# Substitutions in a minibinder against a bacterial glycosyltransferase 2-like domain

The target was a bacterial glycosyltransferase 2-like domain-containing protein. Its site comprised a largely hydrophobic strand, nearby helices and a stretch toward the C-terminus. The binder was a 65-residue design built from β-strands. All structures and outcomes were computed by prediction, not measured, and real binding may differ.

Target sequence: MNNFELATIIVNNYNYGRFLPEAIDSALNQTYRNTEVIVVDDGSTDGSPEIIASYGDRIVPVLKQNGGQNSALNAGFSPSRGDVILFLDSDDVLLPTAVEAALEAFAEPDVVKVLTCHLVMRTLAGS

Starting binder, the initial running best: MRITLRIDEDGDYIVRIEDERGVRREFFVNGNRRRALVLPGGYLLVFWKDPDSPDREIRARIVPQ

Backbone model:
């Protein structure tokens, strides 16, 4: 495991303030320590901005006007500094080992080559 | 679950993930940085552009967290 690489976790949120603390906490509590957590709010009308503000310097907030998921992901990607970027929806959580697993997978990846504009993949249990 | 890749007008790779209910998420995959997306069931989709590979080729792998 190379602890010198910075991993960015981008949490994207729109009106999921009731789930947002669990998502942010899961990103902050990774076993891999060299991380930054960016939380993007896509113009929520619930209490999400206040929740994000309560995390202070532990996260990098990006508050934007509603523009949809692609706009939110780009808004978080632009300020990110990580060599590796994990995308987390605010209604989901990471296991503590998620960043470690991603870094390991990048070391010896399987190859799915995309030679055209469209590729369809299925998730396979176990392999 | 359906995972598709397309290239937009600006040359940005867009990964689209769609489940059986039609819930769809799209991600830009430019800049040679390695990316991971959280999938249901405790999995990650890891994907990136290998700088040594041909244009329009994305590497991808699904791994447990």
């Amino acid at each position: 495991m190379n602890n010198f690489e910075l991993a960015t976790i981008i949490v994207n949120n729109y009106n999921y303030g009731r789930f947002l603390p669990e998502a942010i906490d899961s990103a902050l509590n990774q076993t891999y320590r060299n991380t930054e957590v960016i939380v993007v709010d896509d113009g929520s009308t619930d209490g999400s901005p206040e929740i994000i503000a309560s995390y202070g310097d532990r996260i990098v907030p990006v508050l934007k006007q509603n523009g949809g998921q692609n706009s939110a992901l780009n808004a978080g990607f632009s300020p990110s500094r990580g060599d590796v970027i994990l995308f987390l929806d605010s209604d989901d959580v990471l296991l503590p080992t998620a960043v470690e697993a991603a870094l390991e997978a990048f070391a010896e990846p399987d190859v799915v080559k995309v030679l055209t504009c469209h590729l369809v993949m299925r998730t396979l249990a176990g392999s | 679950m359906r995972i598709t890749l397309r290239i937009d007008e600006d040359g940005d790779y867009i990964v689209r993930i769609e489940d059986e209910r039609g819930v769809r998420r799209e991600f830009f995959v430019n800049g040679n940085r390695r990316r991971a997306l959280v999938l249901p069931g405790g999995y990650l989709l890891v994907f990136w552009k290998d700088p040594d590979s041909p244009d329009r080729e994305i590497r991808a792998r699904i791994v447990p967290q």

## Round 1

F47H, W48V and I62D loosened the predicted grip on the target. Binder W48 had packed against target F106, while the other two positions only grazed the target. The variant could not be placed reliably, but valine plausibly offered F106 too little surface.

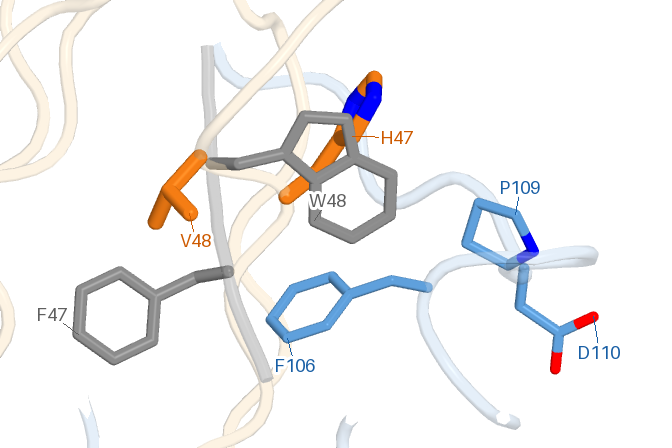
F47H and W48V on the earlier pose near target F106, with old side chains gray, new ones orange and target residues blue. The close-ups each come from a single predicted structure, whose polar contacts are dashed; only those that persist from model to model count as bonds in the text.

## Round 2

With T4P, R6S and F47L in place, the modelled binder underperformed the running best. Binder T4 had rested on target V120, and proline, lacking an amide hydrogen, may have disrupted its strand. No dependable pose emerged to check this.

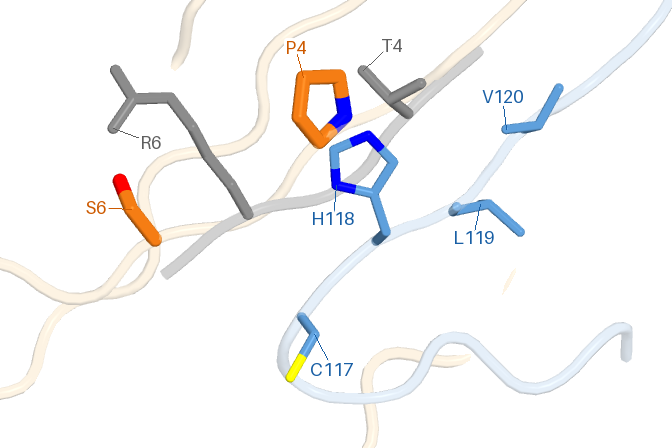
T4P and R6S beside target C117, H118, L119 and V120.

## Round 3

I3L, L5W and I58T were predicted to reduce affinity. Binder I3 and L5 had lain against target M121 and V114, respectively. Tryptophan may have been too bulky, although the new arrangement was uncertain.

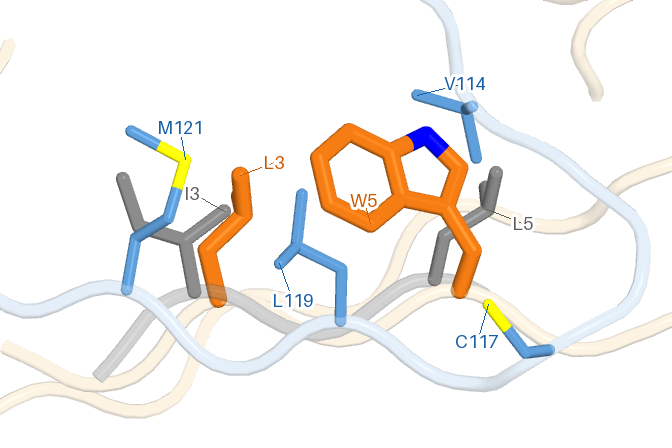
L5W and I3L near target V114, C117, L119 and M121.

## Round 4

The E26A, V46K and R59E variant was computed to bind more weakly, in no well-defined position. Binder E26 had hydrogen-bonded to target N70, and binder R59 had contacted target V111. Lysine replaced a valine nestled against target A102, A105 and F106, probably a poor setting for a charge.

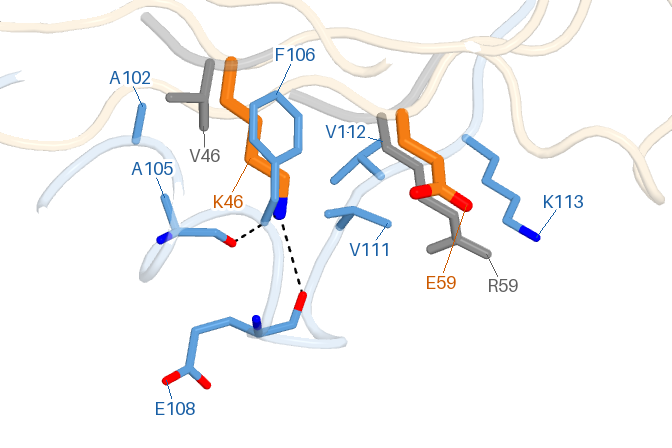
V46K and R59E near target A102, A105, F106, V111 and K113.

## Round 5

F27Q and F47H probably impaired binding, according to the prediction. Binder F27 had covered target L73 and F87, whereas binder F47 had only brushed target F106. Without a trustworthy pose, neither substitution could be singled out.

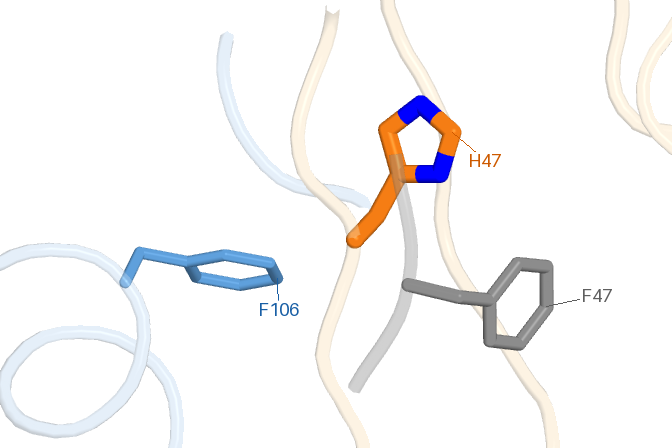
F47H on the earlier pose beside target F106.

## Round 6

M1Q, I3L and R33Q weakened the predicted hold and left the pose unresolved. Binder R33 had hydrogen-bonded to target S80 and the G82 backbone while lying against target F77 and I85. Glutamine may have been too short to do both.

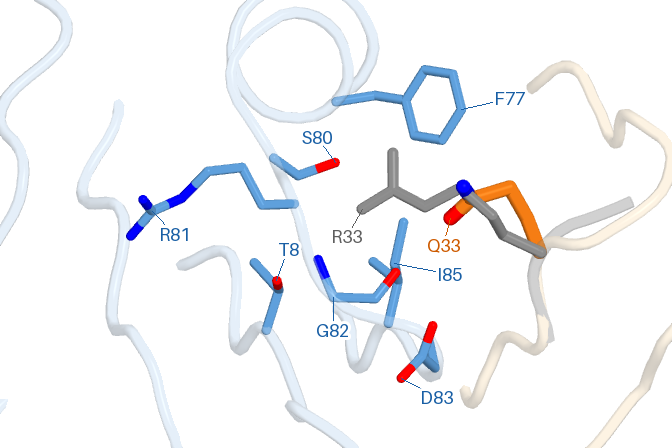
R33Q near target F77, S80, G82 and I85.

## Round 7

With R34E and I62W, the binder fell behind the running best in predicted affinity. Binder R34 had formed a salt bridge with target E5, which glutamate would be expected to repel. The variant's own contacts could not be established.

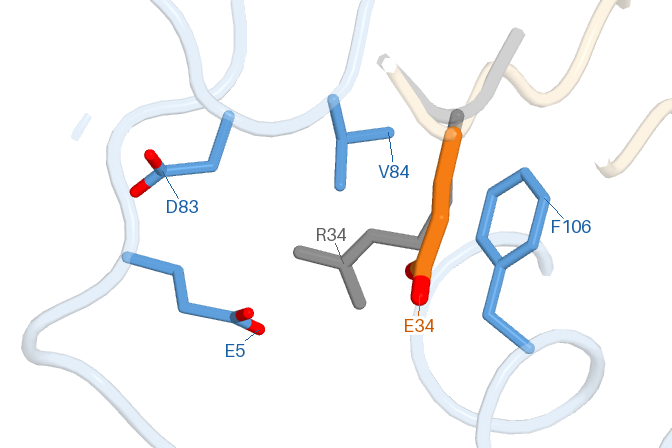
R34E on the earlier pose near target E5, D83, V84 and F106.

## Round 8

R56A and R61L lowered the computed affinity, and no reliable complex emerged. Both binder arginines had sat at the fringe of the interface, so their contacts did not explain the loss.

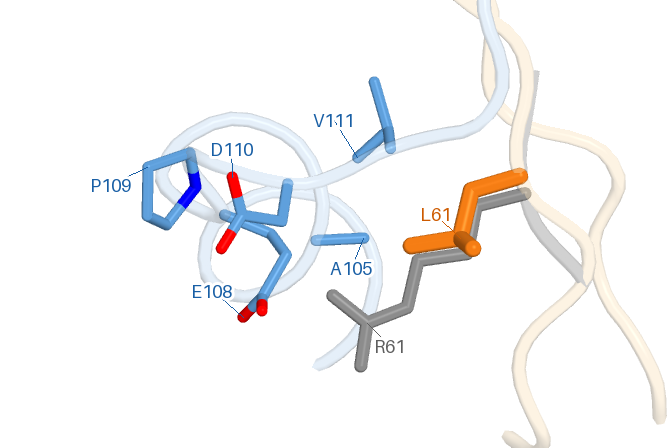
R61L near target A105, E108, D110 and V111.

## Round 9

The R25H, R33N and A36L variant was predicted to bind more weakly, with an uncertain pose. It removed the arginines that had engaged target D89 and S80. Binder A36 had paired with the backbone of target I85 and F87 and packed against target L86, where leucine may have lacked room.

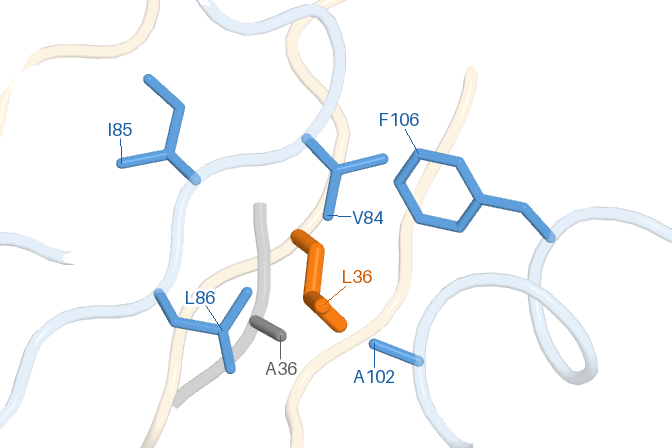
A36L near target V84, I85, L86, A102 and F106.

## Round 10

R25M and R61N were expected to impair binding. Methionine could not reproduce the salt bridge from binder R25 to target D89, a possible cost. The model could not position this variant, and the starting design remained the running best.

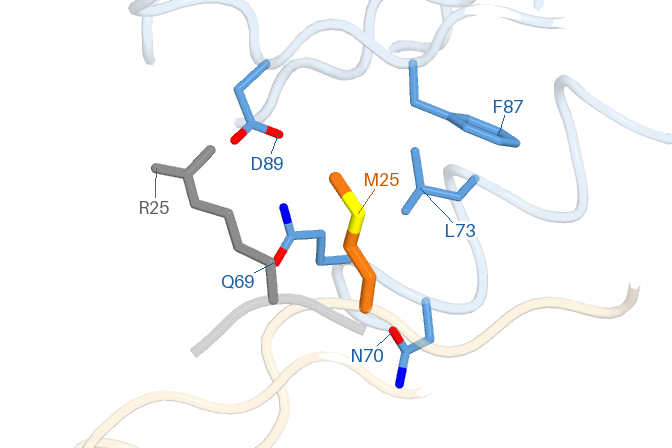
R25M near target Q69, N70 and D89.

## Round 11

F27R and V29I greatly tightened the predicted grip, and both were carried forward. Binder position 27 gave up its packing on target L73 and F87, and its backbone hydrogen-bonded to target N74. Binder I29, unlike the valine, engaged the target, packing on N74 and F77 and bonding to N74 through its backbone.

Binder F28 took over contact with target F87, while the links from binder R25 to target D89 and binder E26 to target N70 disappeared. The strand had apparently resettled, so the gain need not have come from the arginine side chain itself.

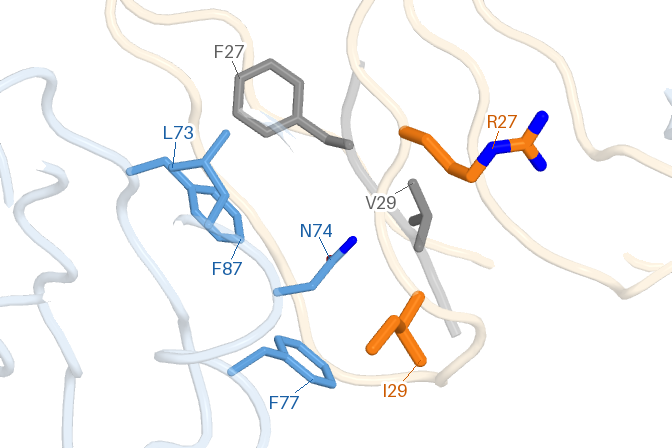
F27R and V29I near target L73, N74, F77 and F87.

## Round 12

With I7W, N30L and V38R, the modelled binder fell far short of the running best and had no credible pose. Binder V38 had paired with the target F87 backbone and packed against target L88, while the other two positions had made little or no contact. Crowding a long, charged arginine into that spot was one plausible cause.

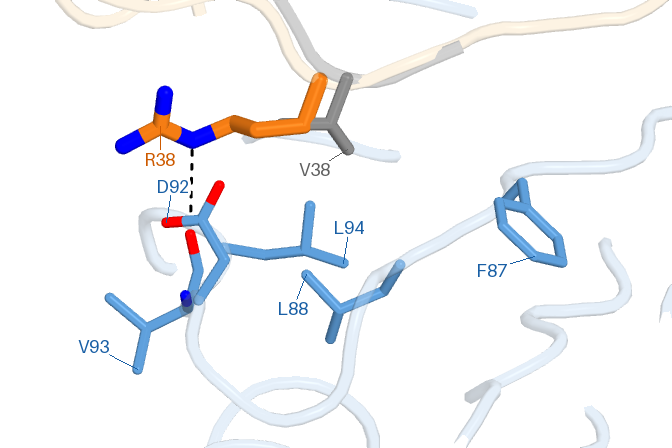
V38R near target F87, L88, D92 and L94.

## Round 13

E26F, R35F and A60L were predicted to enhance affinity, and all were retained. Binder F26 packed against target L73, which the glutamate had only skimmed. Binder F35 kept the arginine's contacts with target F77 and F87 and added I85. Binder L60 reached target V112 and C117 and formed a backbone hydrogen bond with V112. Fuller coverage of nonpolar surface probably helped, though the individual contributions were not separated.

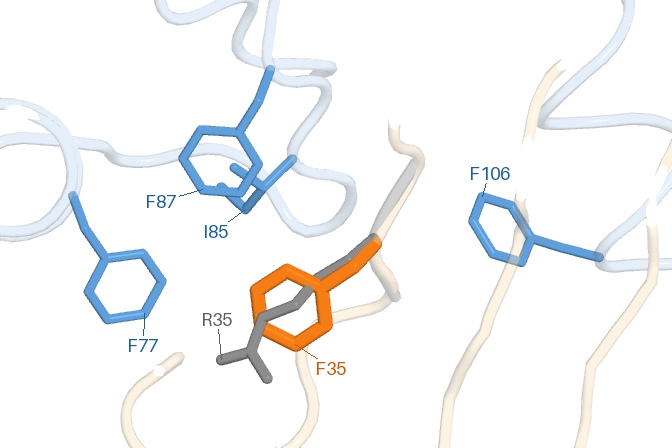
R35F near target F77, I85, F87 and F106.

## Round 14

The D12N, N30A and P54S variant was computed to bind more strongly and became the running best. None of these positions held a persistent target contact before or after, so the benefit was presumably indirect. Elsewhere, binder R6 gained packing on target T116, and binder F26 on target Q69 and N70, while binder M1 and E57 each lost some packing.

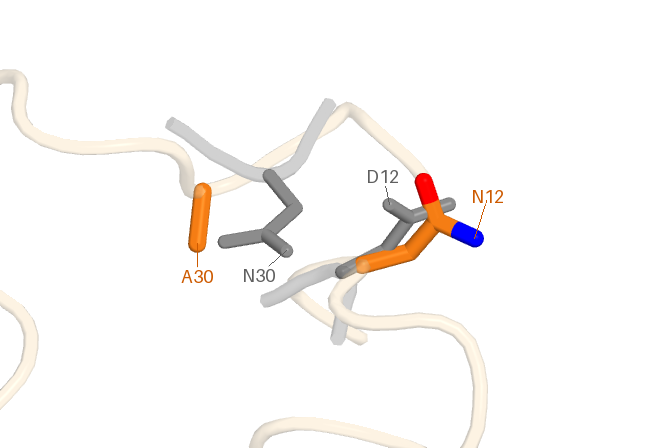
D12N and N30A, with no target residue close enough to be drawn.

## Round 15

E20D and R34F impaired predicted binding. Binder position 20 made no lasting contact in either form. Binder F34 kept the backbone pairing with target D83 and I85 and the packing on F106, and added V84, but lost the salt bridge to target E5. Binder D50 also lost its salt bridge to target K113. Together with round 7, this suggested that position 34 benefited from a positive charge.

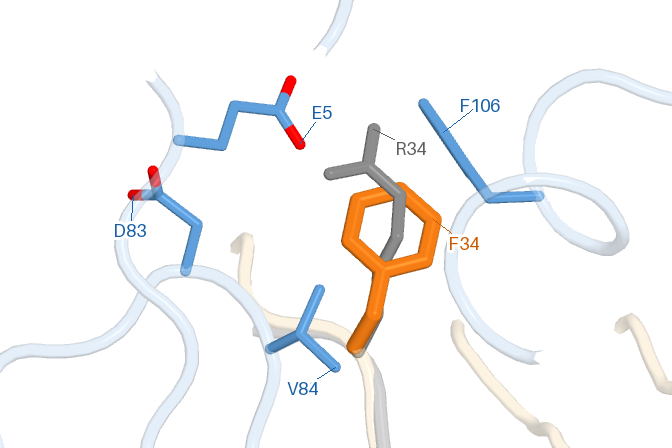
R34F near target E5, D83, V84 and F106.

## Round 16

F26E, F35L and L60A sharply loosened the modelled grip. Binder E26 held only target Q69, losing N70 and L73. Binder L35 retained target I85 but neither F77 nor F87. Binder A60 kept its backbone bond to target V112 but no longer packed on V112 or C117. Binder R21 also lost its salt bridges to target D89 and D91. As in round 13, large hydrophobic side chains at these positions seemed collectively valuable.

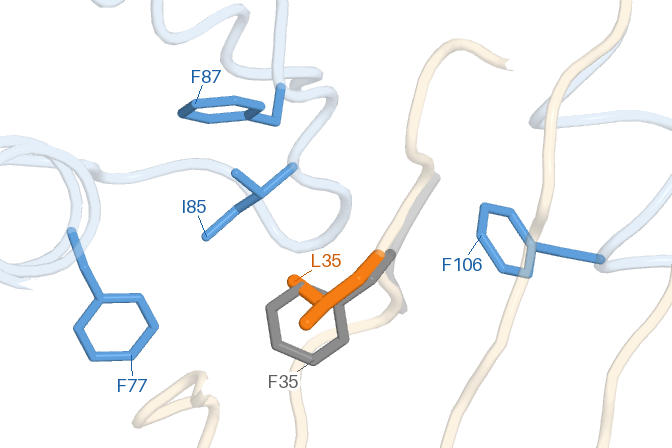
F35L near target F77, I85, F87 and F106.

## Round 17

With L37W, D50Q and P64W, the binder roughly matched the running best in predicted affinity, and the substitutions were not kept. Binder W37 added target L73 to the existing F87 contact, and binder W64 reached target L95. Binder Q50, however, lost the salt bridge to target K113, and binder R21 its bridge to target D89. The gains and losses may have cancelled.

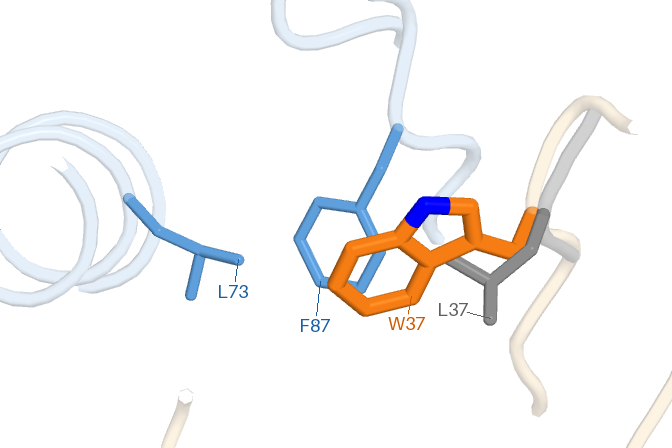
L37W beside target L73 and F87.

## What the predictions favored

The best design came from round 14 and carried D12N, E26F, F27R, V29I, N30A, R35F, P54S and A60L. Its interface was modelled with confidence, and its predicted binding far exceeded that of the starting design.

Final binder: MRITLRIDEDGNYIVRIEDERGVRRFRFIAGNRRFALVLPGGYLLVFWKDPDSSDREIRLRIVPQ

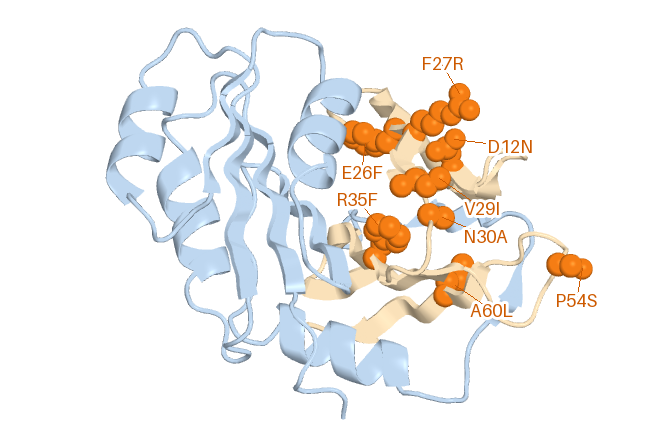
The final complex, with the target pale blue, the binder pale orange and side chains differing from the start as orange spheres.

The predictions favored a binder that paired its backbone with the target's: binder positions 1, 3 and 5 with target M121, L119 and C117, positions 34 and 36 with target D83, I85 and F87, and positions 58 and 60 with target V114 and V112.

Hydrophobic side chains carried much of the modelled interface. Binder F26, F28, I29, F35 and L37 covered the surface formed by target L73, F77, I85 and F87. Binder V46 and W48 met target F106, and binder L60 met target V112 and C117. Around these, the favored design used binder R33 to hydrogen-bond with target S80 and G82, and placed complementary charges: binder R34 at target E5, binder R21 and R24 at target D89, and binder D50 at target K113.

Substitutions were always tested in combination, so the cautions are inferences. The predictions disfavored variants with proline at binder position 4, added bulk at 5 or 36, charge at 38 or 46, smaller side chains at 26, 35, 48 and 60, or loss of the arginines at 33 and 34.